# Antibody variants against an archaeal winged helix-turn-helix transcriptional regulator

The target, a winged helix-turn-helix transcriptional regulator from Archaea: MGDDGGVGIDVLRVSQLLTDEYSIKILVATVRQPKSAQDIANKFGIPIAATYRRIKDLEAAGLIVCQERRLSQQGKRVSYYLSMLKNAYVFFEDGSLRVKFQLKTGGADRFGDDWHEVQLDPSKGDDKDREDK

The starting antibody Fv, with heavy (HC) and light (LC) chains each numbered sequentially: VH: EVQLVQSGAEVKKPGESLKISCKGSGYFGILPFDGWVRQMPGKGLEWMGDIYLFVSLTYYSEKFKVQVTISADKSISTAYLQWSSLKASDTAMYYCARSNYDNNKLLEYWGQGTLVTVSS VL: DIVMTQTPLSLSVTPGQPASISCRSSQSLQGSFGEIQLHWYLQKPGQSPQLLIYEASNRAEGVPDRFSGSGSGTDFTLKISRVEAEDVGVYYCMQSLGDTSTFGQGTKVEIK

Modelled complex:
């Protein structure tokens, strides 16, 4: 419910990406310093094409940004990406998946009020909204 | 409350291998990490490196990069510090420390330390 | 690696008097969103280190309000307004900017 902060956060889309292994690895690899897609792919042994596809999805969801472009040894401009993720948790509870996350743009306090949370219950959540969990 | 329990003290000879452990209890998120800190007898704290447990992403101080290996078993919330060939100069106290909430590498919770003595 | 320099390396303080410890970094510790990646730890004799101050000025849980941190950029200060016997130990600053971290040399605080 905190997804209308002017940045257009799609909380459901973000939560789905936070359950994708390649997306998580990309986000963790870029939380401290910007890195190129090739740096990320080499570090984790992820195919470069899959890395670019995930970066595109992450950018669209606001989870990663192209912070700068640097000139390579061959004179090409290479994009470097920085994760917008401050904290995240995925809870498994009796077949329910709960995702809780915080973005770097959300506030000054590392424990602040800018947490977003979604409960994903693929066996129950398709045909009604409930909060009795 | 997060609690970190390190493996017991070790007495070793030069050239031997060693793997020490740091087991944590508490909540397991996506971004938790474990940092390793060395303190030589009578000296200050030295950051050796750390690992993001969930994805096994490691970072090393240049000083320690080729001397030790940091690894993890996230299924039991355990981080490891390992030497393939110990030297007498590795005699020190080794601390692990963690944060479960923050990706700023803050060392919020500390283990009790593992004393490693390497003597010929 | 970012070099962290503490001064002084040793303090001898009369109980009840203030103490001040300086930490300087070789580059700015400001993060992209203004967060300051500078932290202070205390190691009491015979104990593991403990967190005192995080992000330059925030006291960790359970830390008395006689401890305060300040600074930005490359210059940081830890102050103890009235030193007590239990404050004896070695104080370390640490930077956590980027992929690597660095401790300062430590400042030993003793009671006269």
């Amino acid at each position: 419910m905190g997804d209308d902060g002017g940045v257009g956060i799609d909380v459901l889309r973000v939560s789905q990406l936070l359950t994708d292994e390649y997306s998580i690895k990309i986000l963790v690899a870029t939380v401290r310093q910007p890195k190129s897609a090739q740096d990320i792919a080499n570090k984790f042994g992820i195919p470069i094409a899959a890395t670019y596809r995930r970066i595109k999805d992450l950018e669209a969801a606001g989870l990663i940004v192209c912070q700068e472009r640097r000139l390579s040894q061959q004179g090409k401009r290479v994009s470097y990406y920085l994760s917008m993720l401050k904290n995240a948790y995925v809870f498994f509870e009796d077949g329910s998946l709960r995702v809780k996350f915080q973005l770097k743009t959300g506030g000054a306090d590392r424990f602040g009020d800018d947490w977003h949370e979604v409960q994903l219950d693929p066996s129950k959540g398709d045909d009604k909204d409930r909060e009795d969990k | 409350e997060v609690q970190l329990v390190q493996s017991g003290a070790e007495v070793k000879k030069p050239g031997e291998s060693l793997k020490i452990s740091c087991k944590g209890s508490g909540y397991f998120g996506i971004l938790p990490f474990d940092g390793w800190v060395r303190q030589m007898p009578g000296k200050g704290l030295e950051w050796m490196g750390d690992i993001y447990l969930f994805v096994s992403l490691t970072y090393y101080s240049e000083k320690f990069k080729v001397q030790v290996t940091i690894s993890a078993d996230k299924s039991i919330s355990t981080a490891y510090l390992q030497w393939s060939s110990l030297k007498a100069s590795d005699t020190a106290m080794y601390y692990c420390a963690r944060s479960n909430y923050d990706n700023n590498k803050l060392l919020e919770y500390w283990g009790q330390g593992t004393l490693v003595t390497v003597s010929s | 690696d970012i070099v962290m320099t503490q001064t002084p390396l040793s303090l001898s303080v009369t109980p009840g008097q203030p103490a001040s410890i300086s930490c300087r970094s070789s580059q700015s510790l400001q993060g992209s969103f203004g967060e300051i990646q500078l932290h202070w730890y205390l190691q009491k004799p015979g104990q593991s280190p403990q967190l005192l101050i995080y992000e330059a000025s925030n006291r960790a849980e359970g830390v008395p309000d006689r401890f305060s941190g300040s600074g930005s950029g490359t210059d940081f200060t830890l102050k103890i307004s009235r030193v007590e016997a239990e404050d004896v130990g070695v104080y370390y600053c640490m930077q956590s900017l980027g992929d690597t971290s660095t401790f300062g040399q430590g400042t030993k605080v003793e009671i006269k």

Every structure and binding effect described here is a computed prediction, and none has been measured.

## CDR-L1, CDR-H1 and CDR-H3

Problem 1. In the starting design, the first reference, LC Gln37 only grazes target Arg32. What does the replacement LC Q37L do?

Solution. The variant ranks far lower, and the reference stays. LC Leu37 makes no lasting target contact. A polar amide may suit the surroundings of a charged arginine better than leucine does, though so faint a contact hardly explains so large a drop.

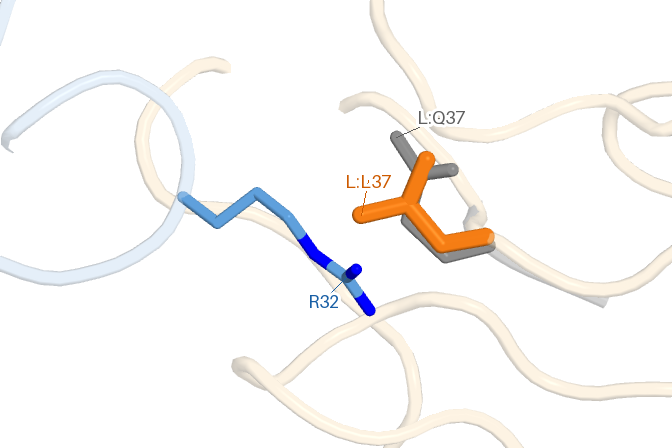
LC Q37L beside target Arg32, with the old side chain gray, the new one orange and the target blue. Each close-up shows one of several predicted models, with close polar atoms joined by dashes; only those that persist from model to model count as bonds in the text.

Problem 2. HC Pro32 has no regular contact with the target. How does HC P32I fare?

Solution. It is far superior by the score and becomes the reference. HC Ile32 has no regular target contact either. Elsewhere, HC Tyr59 gains a hydrogen bond to target Lys35, while HC Tyr101 leaves target Phe111 and HC Glu108 loses its salt bridge to target Arg110. Proline restricts the backbone, so removing it may let CDR-H1 take a more suitable shape.

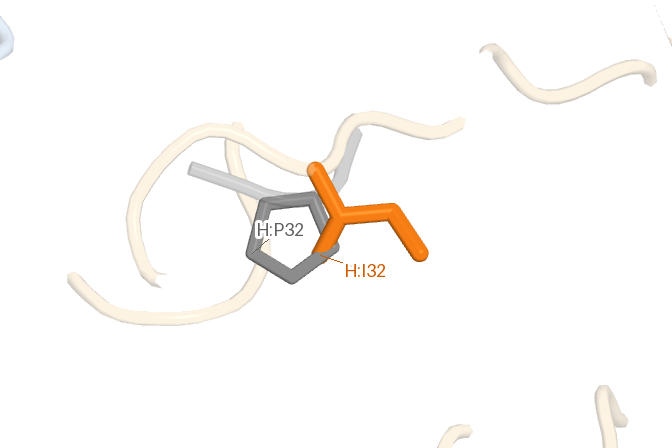
HC P32I, with no target residue near enough to draw.

Problem 3. HC Lys105 lies against target Arg32. What follows from HC K105N?

Solution. The two designs rank about level, and the reference keeps lysine. HC Asn105 only brushes the arginine. The lost packing may be offset by removing a positive charge from beside another.

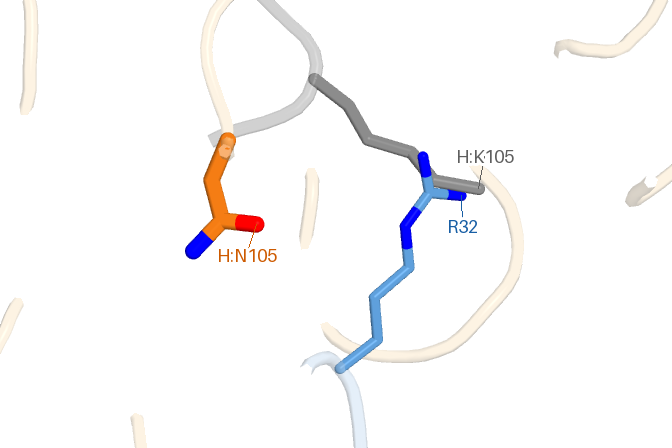
HC K105N and target Arg32.

Problem 4. HC Asp102 makes marginal contact with target Asn87. How does HC D102I compare?

Solution. It is a much poorer predicted binder and is dropped. HC Ile102 skims target Val31, Arg32, Lys86 and Asn87. HC Asn100 gains packing on target Tyr89, but HC Leu31 leaves target Val31, and CDR-H2 loses hydrogen bonds to target Lys35 and Lys43. A branched hydrocarbon in these mostly polar surroundings may shift the wider interface.

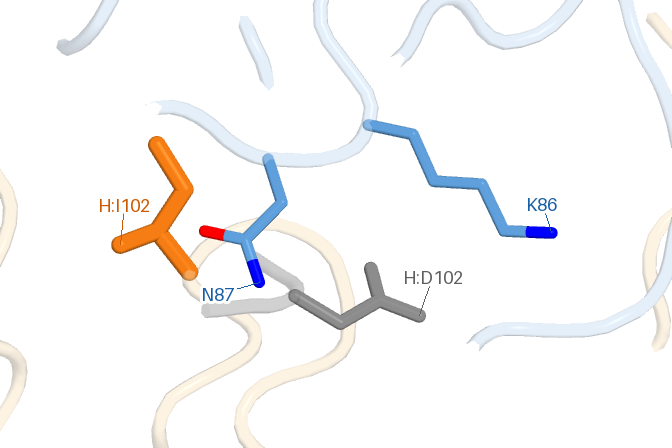
HC D102I near target Lys86 and Asn87, with the old binder laid onto the new pose.

## CDR-H2, CDR-H1 and the helix around target Val28

Problem 5. HC Val55 packs against target Lys25, Val28 and Phe44, and HC Leu57 against target Val28, Ala29, Lys43 and Phe44. HC Asp102 grazes target Asn87. What happens with HC V55Y, L57K and D102S together?

Solution. The calculation strongly disfavors this step, so the reference stands. The antibody cannot be placed reliably, leaving its new contacts unknown. Extra bulk and charge may disturb the nonpolar patch around target Val28 and Phe44, but no replacement can be singled out.

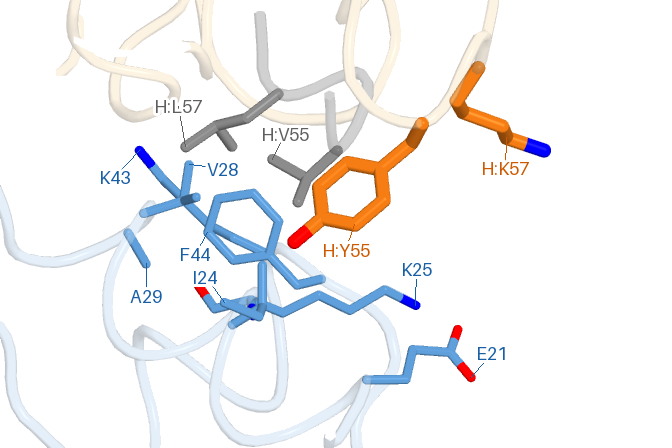
HC V55Y and L57K with target Glu21, Ile24, Lys25, Val28, Ala29, Lys43 and Phe44.

Problem 6. HC Tyr27 rests on target Tyr89, and HC Leu31 on target Val28, Val31 and Leu85. LC Asp99 packs against and hydrogen-bonds to target Gln33, and forms a salt bridge with target Lys35. Where do HC Y27W, HC L31Y and LC D99E leave the design?

Solution. It ranks far lower, and none of them is kept. HC Trp27 has no stable target contact, while HC Tyr31 adds target Lys86, Asn87 and a hydrogen bond to the Leu85 backbone. LC Glu99 retains the packing and salt bridge without the hydrogen bond, and HC Tyr59 loses its bond to target Lys35. Together, the larger side chains may fit less well.

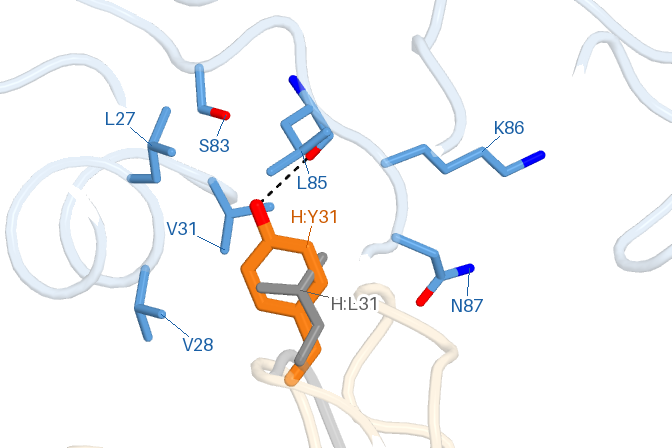
HC L31Y among target Leu27, Val28, Val31, Ser83, Leu85, Lys86 and Asn87.

Problem 7. HC Tyr52 sits against target Val28 and Val31. What is the effect of HC Y52N?

Solution. The variant is far inferior by the score, so tyrosine stays. No dependable binding arrangement emerges. Small, polar asparagine probably cannot cover the valines as the aromatic ring does.

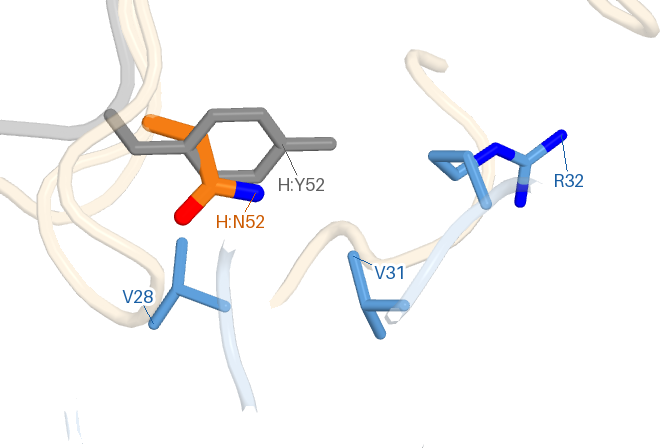
HC Y52N, laid onto the earlier design's pose, with target Val28, Val31 and Arg32.

## The target's strands and neighboring helices

Problem 8. LC Phe33 contacts target Leu82, Met84 and Lys104. How does LC F33W rank?

Solution. It ranks about the same, and the reference is unchanged. LC Trp33 meets the same residues, and LC Ser32 now packs against target Leu82. This surface appears to accept either aromatic side chain.

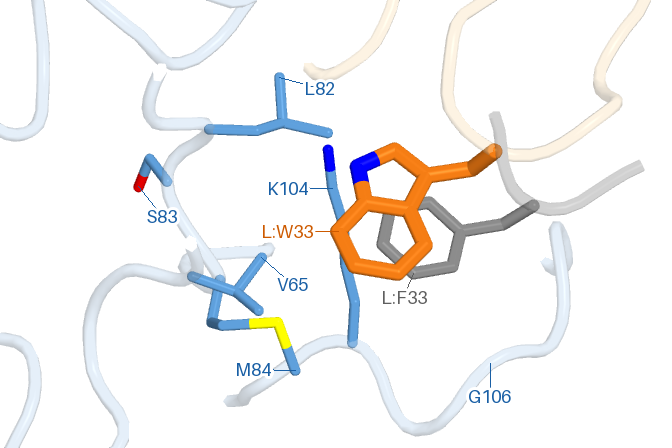
LC F33W with target Val65, Leu82, Ser83, Met84, Lys104 and Gly106.

Problem 9. HC Phe28 brushes target Tyr89, HC Leu57 covers target Val28, Ala29, Lys43 and Phe44, and HC Asn103 rests on target Val31. What comes of HC F28Y, L57V and N103S?

Solution. The result is a poorer predicted binder and is set aside. HC Tyr28 skims target Tyr89 and Val90, HC Val57 meets target Lys25, Val28 and Phe44, and the HC Ser103 backbone bonds to target Arg32. Contacts appear elsewhere with target Lys43, Arg110 and Phe111, but HC Leu31 and HC Val55 leave target Val28, and HC Tyr59 loses target Lys35. Looser packing on the helix may outweigh the gains.

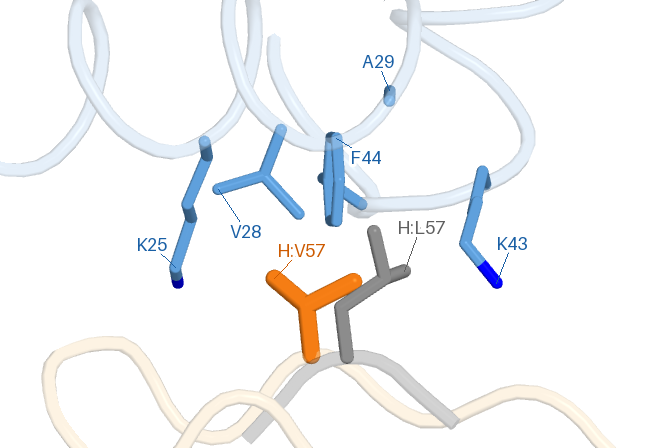
HC L57V with target Lys25, Val28, Ala29, Lys43 and Phe44.

Problem 10. HC Gly29 lightly touches target Ala88 and Tyr89, as LC Ser32 does target Gln67 and Leu82. HC Leu31 packs against target Val28, Val31 and Leu85. What do HC G29N, HC L31F and LC S32P do?

Solution. The calculation has no clear preference, and the reference remains. HC Asn29 settles on target Tyr89, which HC Tyr27 leaves. HC Phe31 adds target Lys86 and Asn87, and LC Pro32 lies against target Leu82. Added contacts need not improve predicted binding, and opposing effects may cancel here.

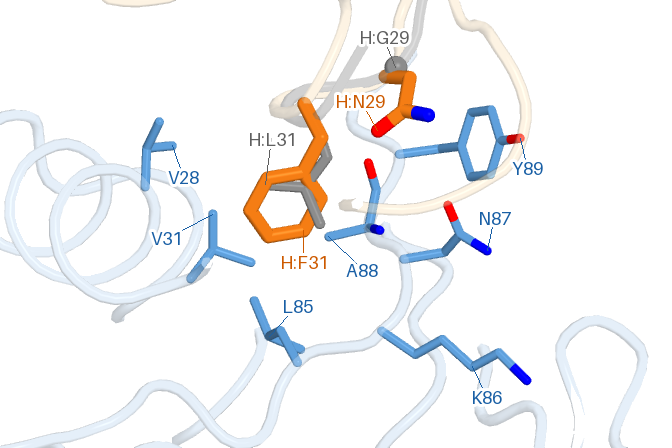
HC L31F and G29N with target Val28, Val31 and Leu85 through Tyr89.

Problem 11. HC Phe28 grazes target Tyr89, HC Asn100 has no persistent target contact, and HC Lys105 lies against target Arg32. How do HC F28I, N100H and K105N fare together?

Solution. This step ranks higher, and all three replacements enter the reference. HC Ile28 still only grazes target Tyr89, and neither HC His100 nor HC Asn105 holds a target contact. New packing joins HC Tyr27 to target Phe91, HC Leu31 to target Lys86, and HC Asp50 to target Arg32, suggesting an indirect benefit. HC K105N alone makes little difference in step 3, but each replacement's share in this combination is unknown.

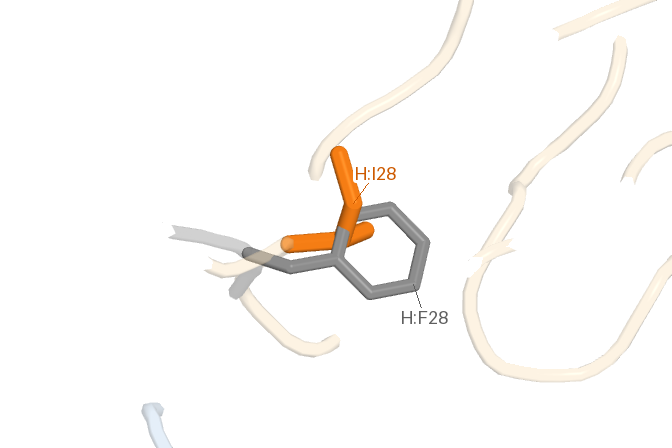
HC F28I, with no target residue within drawing distance.

## Backbone and side-chain contacts of the HC loops

Problem 12. HC Thr58 hydrogen-bonds through its backbone to target Lys43. What does HC T58G do?

Solution. It is about equal by the score and is not adopted. HC Gly58 makes the same bond, although HC Asp50 loses its packing on target Arg32. The side chain probably matters little because the main chain supplies the contact.

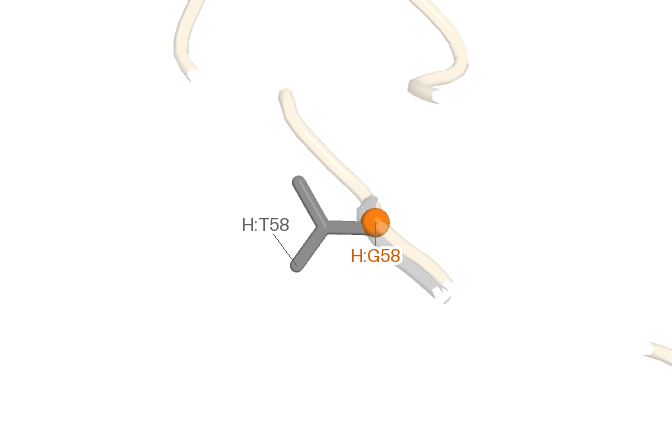
HC T58G, with no target residue close enough to show.

Problem 13. HC Gly29 skims target Ala88 and Tyr89, HC Ile32 now brushes target Tyr89, and HC Asn105 has no lasting target contact. What follows from HC G29S, I32P and N105K?

Solution. The calculation heavily disfavors the set, and the reference holds. HC Ser29 keeps the faint contacts, HC Pro32 holds none, and HC Lys105 presses its charge close to target Arg32. Contacts form elsewhere with target Val90 and Arg32, but HC Tyr27 loses target Phe91 and HC Leu31 loses target Val31 and Lys86. Step 2 makes proline the likeliest cause, though serine and charge repulsion may contribute.

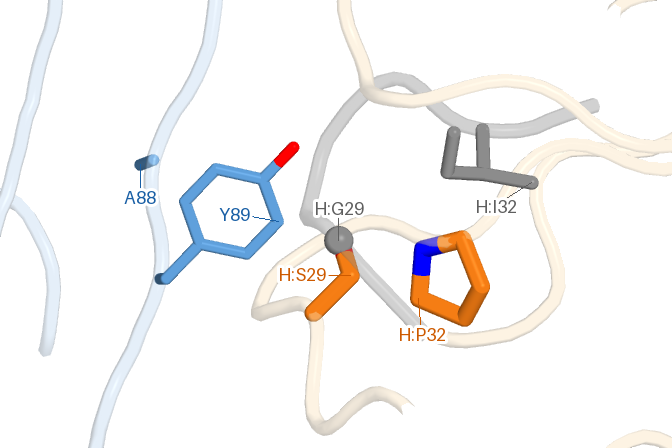
HC G29S and I32P with target Ala88 and Tyr89.

Problem 14. HC Tyr27 rests on target Phe91, and HC Leu31 on target Val28, Val31, Leu85 and Lys86. HC Asn104 hydrogen-bonds to the backbone of target Lys86. How do HC Y27N, L31Y and N104P compare?

Solution. The variant is inferior by the score and is not retained. HC Asn27 meets target Tyr89, and HC Pro104 trades the hydrogen bond for packing on target Val31. HC Tyr31 adds target Asn87 and bonds to target Ser83 and the Leu85 backbone. Target Arg32 gains a bond from HC Asn105 but loses packing from HC Asp50 and HC Tyr59. These mixed changes do not clearly explain the decline.

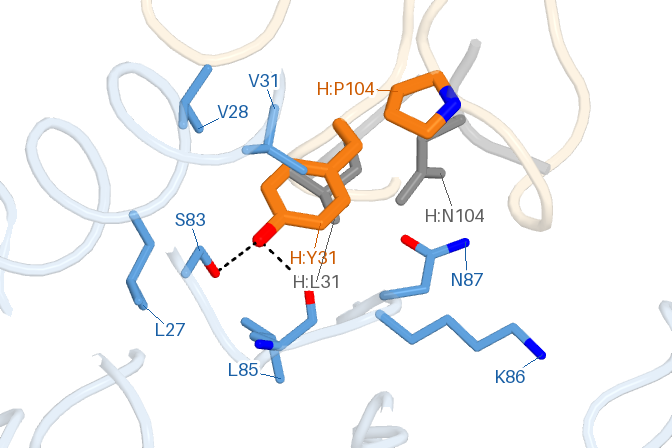
HC L31Y and N104P with target Leu27, Val28, Val31, Ser83 and Leu85 through Asn87.

Problem 15. The backbone of HC Tyr101 hydrogen-bonds to target Asn87. Where does HC Y101Q rank?

Solution. It roughly ties with the reference, which keeps tyrosine. HC Gln101 preserves the backbone bond and adds packing and a hydrogen bond with target Tyr89. The ring seems dispensable, and the new bond may merely replace one to water.

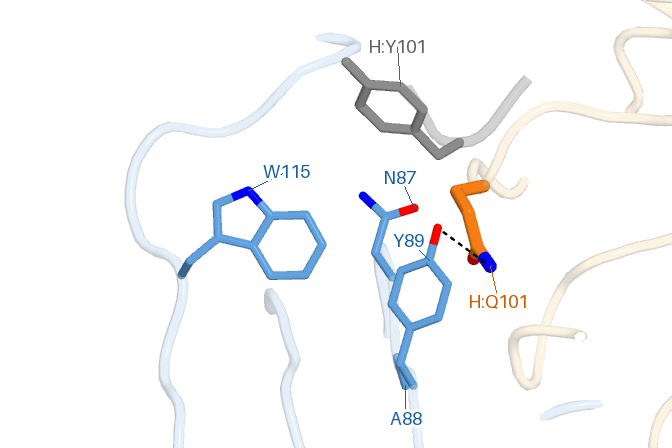
HC Y101Q with target Asn87, Ala88, Tyr89 and Trp115.

Problem 16. HC Ile30 packs against target Ile24 and Ala88, pairing backbones with the latter. HC Val55 and HC Leu57 together cover target Lys25, Val28, Ala29, Lys43 and Phe44. What happens with HC I30F, V55Y and L57I?

Solution. This is a far poorer predicted binder, and the reference is kept. Its position on the target is too uncertain to assign contacts. The added rings may crowd the helix. HC V55Y also appears in step 5, but neither step isolates it.

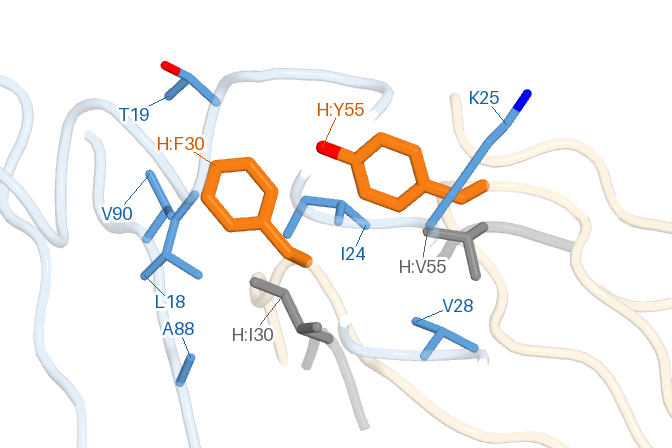
HC I30F and V55Y with target Leu18, Thr19, Ile24, Lys25, Val28, Ala88 and Val90.

## The whole interface

The best design overall comes from step 11. It carries HC F28I, P32I, N100H and K105N, and ranks far higher than the start.

Its sequence: VH: EVQLVQSGAEVKKPGESLKISCKGSGYIGILIFDGWVRQMPGKGLEWMGDIYLFVSLTYYSEKFKVQVTISADKSISTAYLQWSSLKASDTAMYYCARSHYDNNNLLEYWGQGTLVTVSS VL: DIVMTQTPLSLSVTPGQPASISCRSSQSLQGSFGEIQLHWYLQKPGQSPQLLIYEASNRAEGVPDRFSGSGSGTDFTLKISRVEAEDVGVYYCMQSLGDTSTFGQGTKVEIK

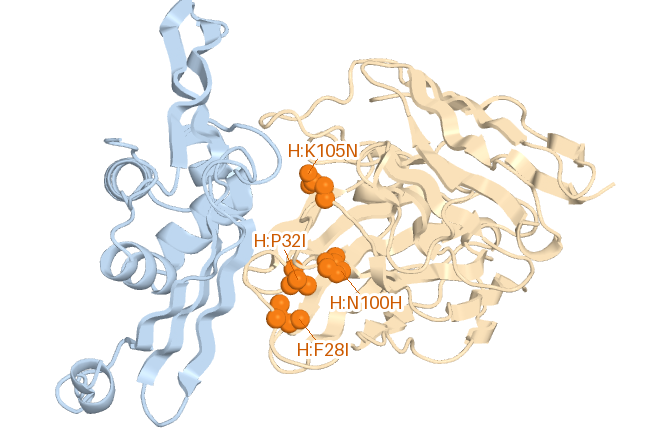
The final complex, with the target pale blue, the binder pale orange and side chains that differ from the start as orange spheres.

The predictions favor nonpolar cover for target Ile24, Val28, Val31 and Phe44. It comes from aromatic HC Tyr52 and HC Phe54 and aliphatic HC Ile30, HC Leu31, HC Val55 and HC Leu57. Of these, only HC Tyr52 is tested alone, and HC Phe54 is never varied. Over target Leu82 and Met84, phenylalanine and tryptophan serve about equally at LC position 33.

Along the target loop from Arg32 to Lys35, the favored design offers acidic HC Asp50 and LC Asp99, with hydrogen bonds from HC Tyr52 and HC Tyr59. HC positions 58 and 101 bond through their backbones and tolerate the replacements tried. Residues with little direct contact also count, since the calculation strongly prefers isoleucine to proline at HC position 32, and the polar HC Asp102 and LC Gln37 to their hydrophobic replacements.

The predictions argue against HC Pro32, HC Asn52, HC Ile102 and LC Leu37. Tyrosine at HC position 31 or 55 also deserves caution, because every combination containing it ranks lower.